Mutating a nanobody against a CHC2-type zinc finger protein

The starting design is a 114-residue nanobody that sits against helices and neighbouring loops of its target, a zinc finger CHC2-type domain-containing protein from a marine sediment metagenome. All structures and outcomes here are computed predictions, not measurements.

Target: MLAMERSHEGRSTGASSAVYPPGEAPNGRGTERERQNMPGVDFSVLRREITMQQVLDLLDFQATSHSGDQLHGPCPVHGSTSAGSRVFSVNLSRGRYYCHKCESQGNQLELWSAVRDLPLYDAAVDLCGMLGREVPWIEQW

Starting binder: QVQLVESGGGLVQAEGSLRLSCLVSGDFLSNYIMGWYRQAPGKQREFVARIISRSKINYADSVRGRFTISKDNSKKTLYLQMGSLQPEDTAVYYCRLRATKAYWGQGTQVTVSS

Here is the predicted structure of the unmutated complex.
């Protein structure tokens, strides 16, 4: 079973590796100006230095089958109800996941974002905190 | 840096109820992942319930509908409300907190008599 494809560049937030706060509603509410001035996060650093295995460990993922770098088990995104479920497919070497039931998919950062119910910027910051590492900040541009 | 102390276990009749508590001492952040596990005699420890985020809670199929996990961040306490208890629920119940590493409590015994 193939978990992921190599077409994930079209799903990221843009050509830059930086991810900025989701406060794109500067026309909306209150303090959006402060959000727009927050530094970006270097997603390429995070994708290189944080592994899918580390994210799965934080979620206490219990694989039901394991073949090399390919794992299957209960989906942490929609919260599979069966301990023996195999609807969630993840490839550790490629750092990609796919759930055959809820169709959630992505890299390890997107998995964390989906599970924690956080926008990608906030999920990156949250994940760094959970792993005890510094956030790779970059200049605003 | 974190210690977990469970309480609320005991002996209860089948169909009865218990509420377990897990007090966190030391560093506590509301975004830590917390949950309950249990281990019956002669069996491997198994997952019971977990709070992943504000809106995402996982339950083992064997307890769904009977158990409710919750937490009170102001009291640094995780709860497990156990209802409709059956003899098969007899186990030592452990609290788990995941921060940069996993922390476990010492466990509290729950015994359900038929």

Numbering is sequential along each chain, not by an antibody scheme. In the binder's CDR1 loop, Asn31 and Ile33 meet target Arg116, Asp126 and Met130. CDR2 lies along target Val115 to Asp117, CDR3 reaches target Leu58, and binder Tyr37, Arg50 and Arg96 gather around target Asp60. Each variant mutates the parent sequence, meaning the best binder design so far.

1. Does Arg98 to Asp improve predicted binding? Prediction: No, it is a large regression. In the parent sequence, this CDR3 arginine rests against target Leu58, whereas the variant cannot be placed reliably. A negative charge may be unwelcome near target Asp57 and Asp60.

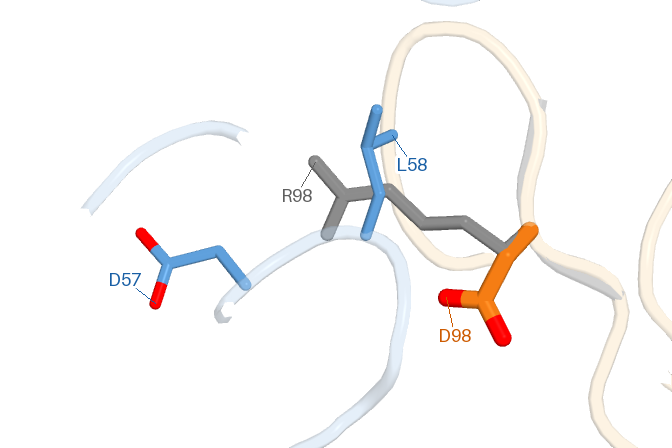
Arg98 to Asp, overlaid on the parent's pose near target Asp57 and Leu58, with the old side chain gray, the new one orange and target residues blue. The close-ups each come from a single predicted structure, whose polar contacts are dashed; the text goes by what most predictions agree on, which may be fewer bonds.

2. Before Ile33 to Trp goes on the order sheet, is it expected to hurt binding? Prediction: Yes, binding suffers badly. Ile33 in CDR1 makes a hydrophobic contact with target Met130. The variant has no dependable fit, perhaps because the indole ring is too bulky for that space.

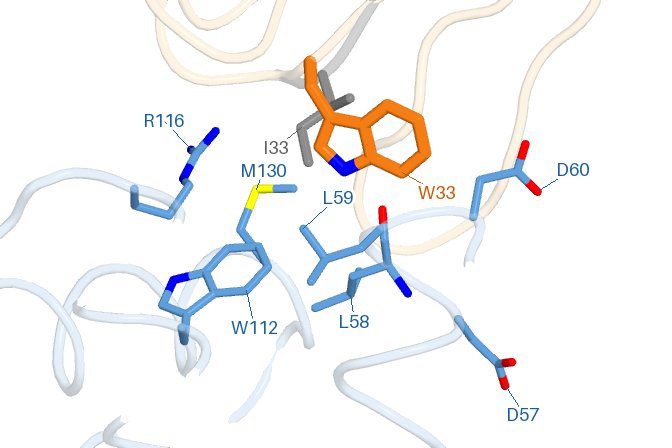
Ile33 to Trp, overlaid on the parent's pose near target Leu58, Trp112 and Met130.

3. Suppose Ser55 to Trp and Arg96 to Tyr were present. Would this be a poorer binder? Prediction: Yes, a far poorer one. Ser55 in CDR2 hydrogen-bonds to target Asp117, and Arg96 in CDR3 lies against target Asp60. Large aromatics may suit these acidic partners poorly, but the new contacts are uncertain and neither mutation can be blamed alone.

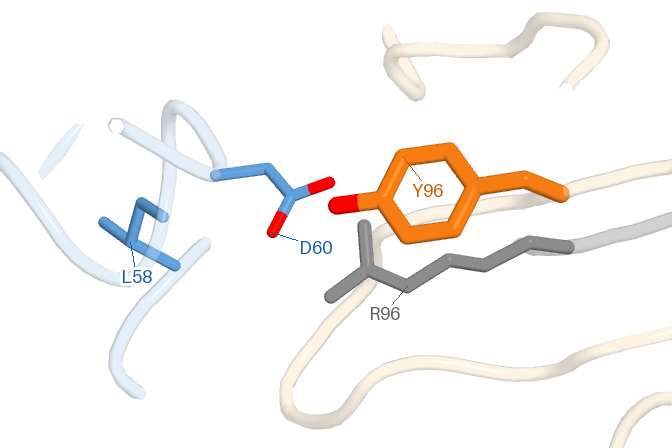
Arg96 to Tyr beside target Leu58 and Asp60.

4. How would Asn31 to Gly with Ser53 to Thr change the interaction? Prediction: The pair would weaken it. Asn31 hydrogen-bonds to target Asp126 and, through its backbone, to target Arg116, which binder Ser53 also touches. The variant's placement is unclear. Glycine removes a polar side chain and threonine adds a branch, and either could be responsible.

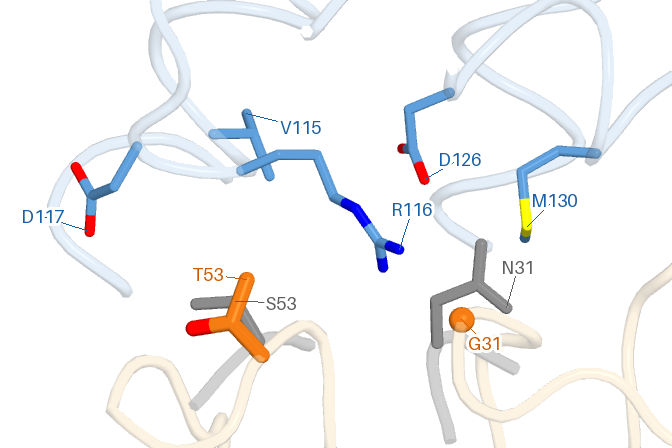
Asn31 to Gly and Ser53 to Thr near target Arg116, Asp117 and Asp126.

5. Is Asn31 to Gln with Ala99 to Gly expected to enhance or reduce affinity? Prediction: It should enhance it, and this variant becomes the parent sequence. The longer Gln31 keeps the backbone bond to target Arg116, now bonds to the backbone of target Asp126, and reaches target Met130. In CDR3, Gly99 only grazes target Leu58 and Met130, as alanine does. The gain belongs to the pair.

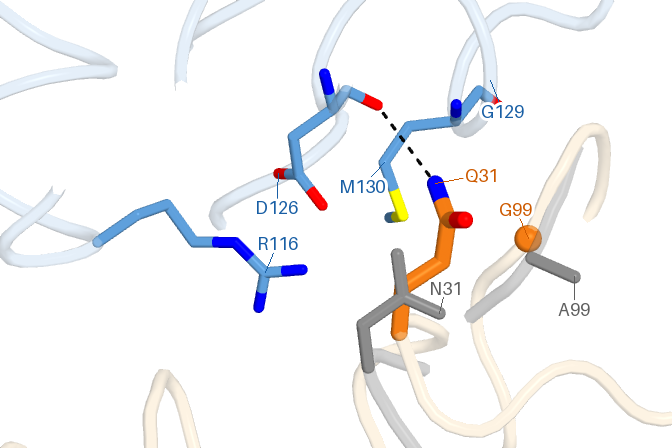
Asn31 to Gln and Ala99 to Gly with target Arg116, Asp126 and Met130.

6. Does Gly99 to Asn represent an improvement in predicted binding? Prediction: No, a regression. Asn99 still only brushes target Leu58 and Met130, but other contacts shift. Binder Arg50 and Thr100 gain packing against target Asp60 and Leu131 respectively, while Gln31 loses its bond to the target's Asp126 backbone and Arg98 leaves target Leu58. The added side chain may nudge the loops.

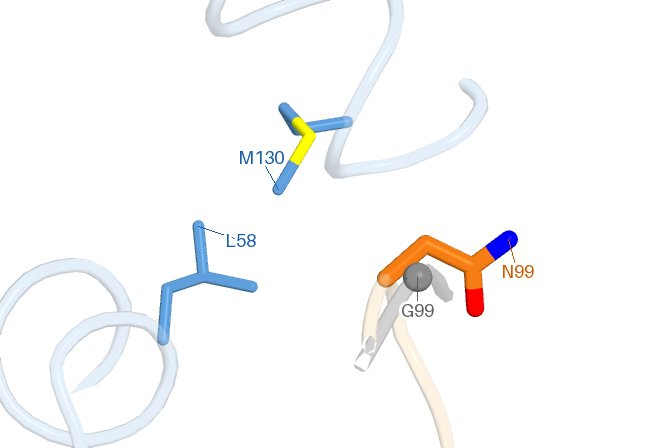
Gly99 to Asn beside target Leu58 and Met130.

7. Before ordering Ile33 to Leu with Arg98 to Leu, should we expect binding to suffer? Prediction: Yes, severely. The parent's residues lean on target Met130 and Leu58 respectively, and no trustworthy arrangement emerges for the variant. Leucine is hydrophobic like both partners, so matching that character is apparently not enough.

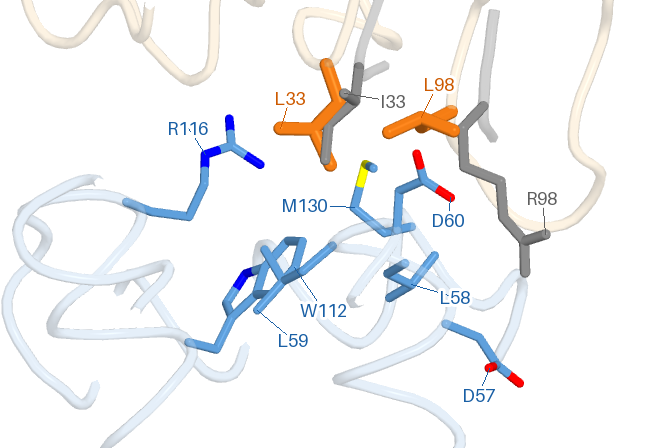
Ile33 to Leu and Arg98 to Leu near target Leu58, Trp112 and Met130.

8. Suppose the binder carried Gln31 to His and Arg98 to Met. Would it bind more poorly? Prediction: Yes, much more poorly. A ring replaces the flexible amide near target Asp126 and Met130, and a neutral chain replaces the arginine on target Leu58. The variant's geometry is too uncertain to show which matters.

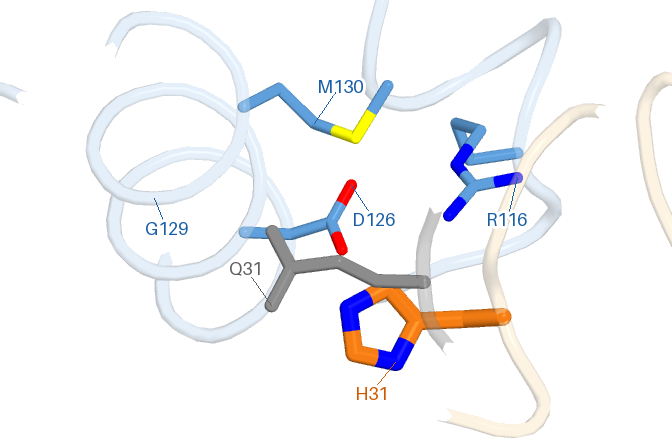
Gln31 to His near target Arg116, Asp126 and Met130.

9. How would Lys56 to Arg with Arg98 to Tyr change the interaction? Prediction: They would greatly weaken it. Lys56 in CDR2 hydrogen-bonds to the backbone of target Val77 and lies against target Val77 and Val115, while Arg98 meets target Leu58. A broader guanidinium or a rigid ring may fit badly, though the new contacts cannot be assigned.

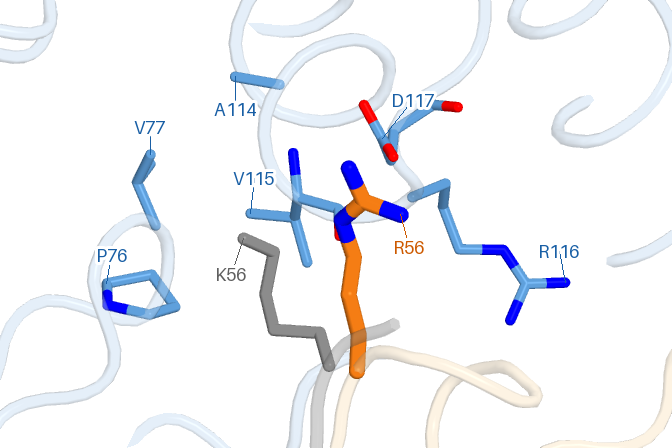
Lys56 to Arg, overlaid on the parent's pose near target Val77, Ala114 and Val115.

10. Is Tyr59 to Trp expected to raise or lower affinity? Prediction: It should raise it, and Trp59 joins the parent sequence. This CDR2 tyrosine has no lasting contact with the target. Tryptophan just skims target Thr81, while binder Lys56 loses its packing against target Val115. These contacts do not explain the gain.

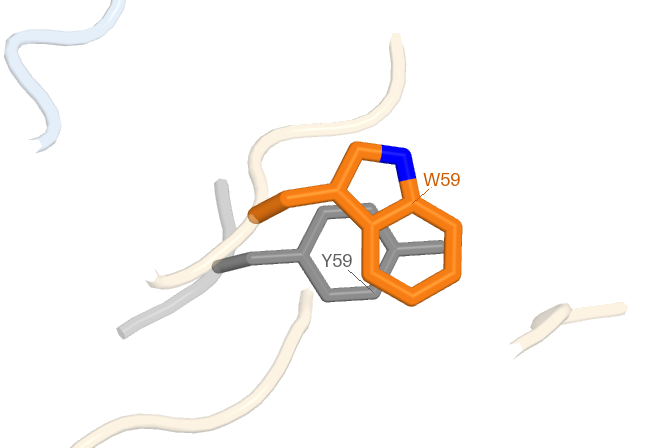
Tyr59 to Trp, with no target residue close enough to be drawn.

11. Does Gly99 to Val improve predicted binding? Prediction: No, it is a major setback. Glycine sits at the fringe of target Leu58 and Met130, and with valine the binder finds no convincing position. Since asparagine also fares worse, this spot probably needs a very small residue.

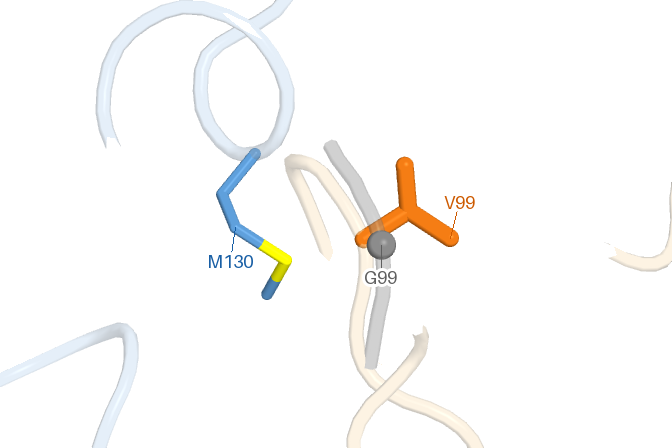
Gly99 to Val, overlaid on the parent's pose beside target Met130.

12. Before Ser53 to Glu is ordered, is it predicted to hurt binding? Prediction: Yes, greatly. Ser53 in CDR2 nestles against target Arg116. Glutamate could in principle pair with that arginine, yet no reliable complex results. Its length, or repulsion from target Asp117, may be the obstacle.

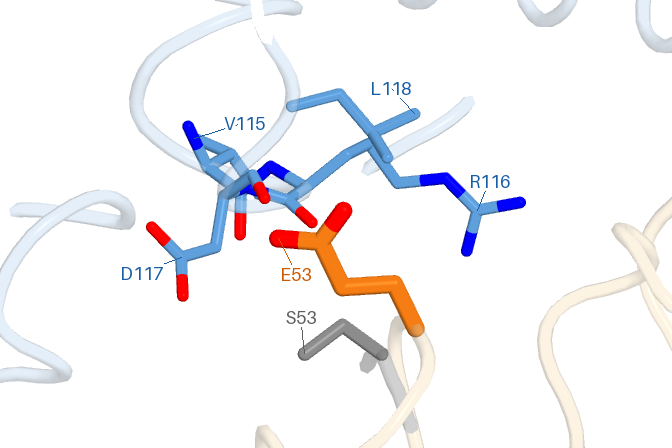
Ser53 to Glu, overlaid on the parent's pose near target Arg116 and Asp117.

13. Suppose Arg98 to Thr and Thr100 to Pro were present. Would this be a poorer binder? Prediction: No, a better one, and both enter the parent sequence. Thr98 keeps the contact with target Leu58. Where Thr100 only grazes the target, Pro100 settles against its Met130, Leu131 and Gly132. Meanwhile, Gln31 loses contact with target Met130, and Arg50 its salt bridge to target Asp60. Proline's nonpolar ring plausibly suits this helix end, though its effect is not isolated.

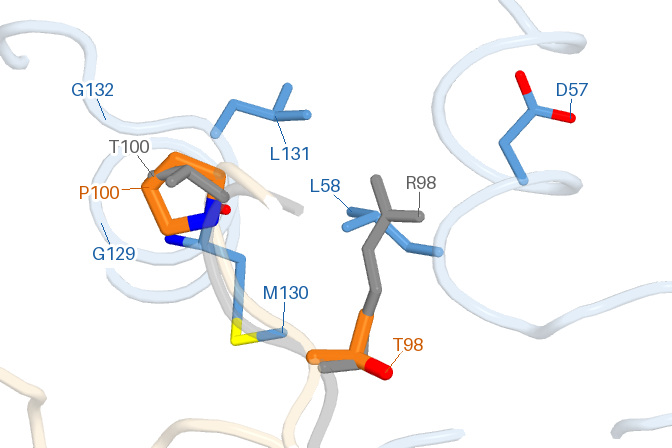
Arg98 to Thr and Thr100 to Pro with target Leu58, Met130, Leu131 and Gly132.

14. How would Gln31 to Asn with Thr98 to Arg change the interaction? Prediction: They would likely leave it about the same, so the parent sequence stays. Asn31 still bonds to target Arg116 and Asp126, but lacks glutamine's contacts with the target's Asp126 backbone and Gly129. Arg98 touches target Leu58 as threonine does, and Arg96 loses a salt bridge to target Asp60. This hints that Pro100 drives the preceding gain, although the two reversions could offset each other.

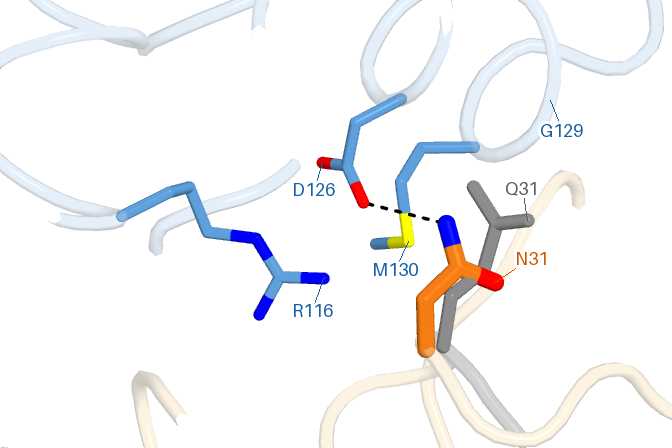
Gln31 to Asn near target Arg116, Asp126 and Gly129.

15. Is Gln31 to Asn with Ile52 to Tyr expected to enhance or reduce affinity? Prediction: It should sharply reduce it. Asn31 behaves as in the previous variant. In CDR2, Tyr52 keeps isoleucine's contacts with target Val115 and Arg116 and adds packing and a hydrogen bond at target Leu59. Other contacts form with target Asp60, Val77 and Trp112, but Pro100 lifts off target Met130 and Leu131. The larger ring may tilt the binder away from that hydrophobic patch.

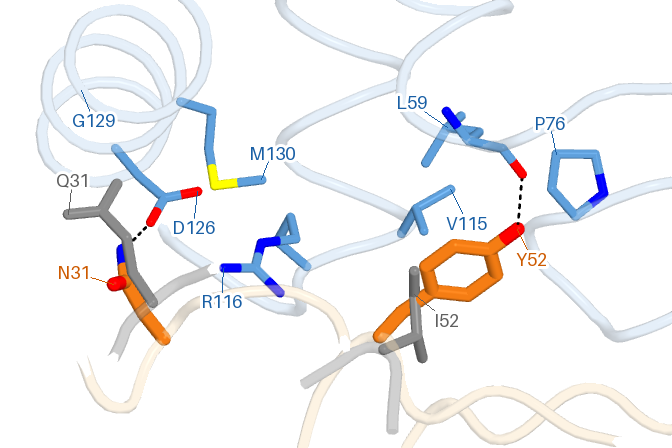
Ile52 to Tyr and Gln31 to Asn with target Leu59, Val115, Arg116 and Asp126.

The best design overall is variant 13, carrying Asn31 to Gln, Tyr59 to Trp, Arg98 to Thr, Ala99 to Gly and Thr100 to Pro. Its predicted binding is far better than the starting design's, and its interface is modelled with confidence.

Final binder: QVQLVESGGGLVQAEGSLRLSCLVSGDFLSQYIMGWYRQAPGKQREFVARIISRSKINWADSVRGRFTISKDNSKKTLYLQMGSLQPEDTAVYYCRLTGPKAYWGQGTQVTVSS

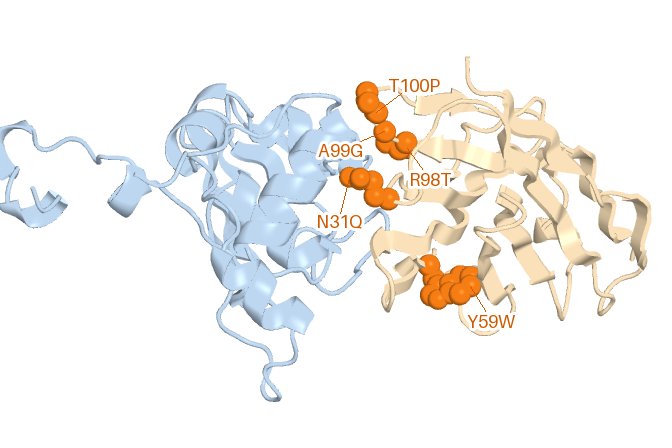
The final complex, with the target pale blue, the binder pale orange and side chains that differ from the start as orange spheres.

Against this target, the predictions favor compact nonpolar side chains on the hydrophobic surfaces: Ile33 on target Met130, Ile52 on target Val115, and Pro100 on target Met130 to Gly132. They favor polar partners for the acidic residues: Gln or Asn at 31 for target Asp126, Ser55 for target Asp117, and Tyr37 and Arg96 for target Asp60. Binder Arg50 and Lys56 supply hydrogen bonds to the target's backbone.

Elsewhere in the binder, they favor Ser53, Trp59, Thr or Arg at 98, and a tiny residue at 99. They disfavor acidic side chains at 53 and 98 and extra bulk at 33, 99 and probably 52, even where that bulk brings new contacts.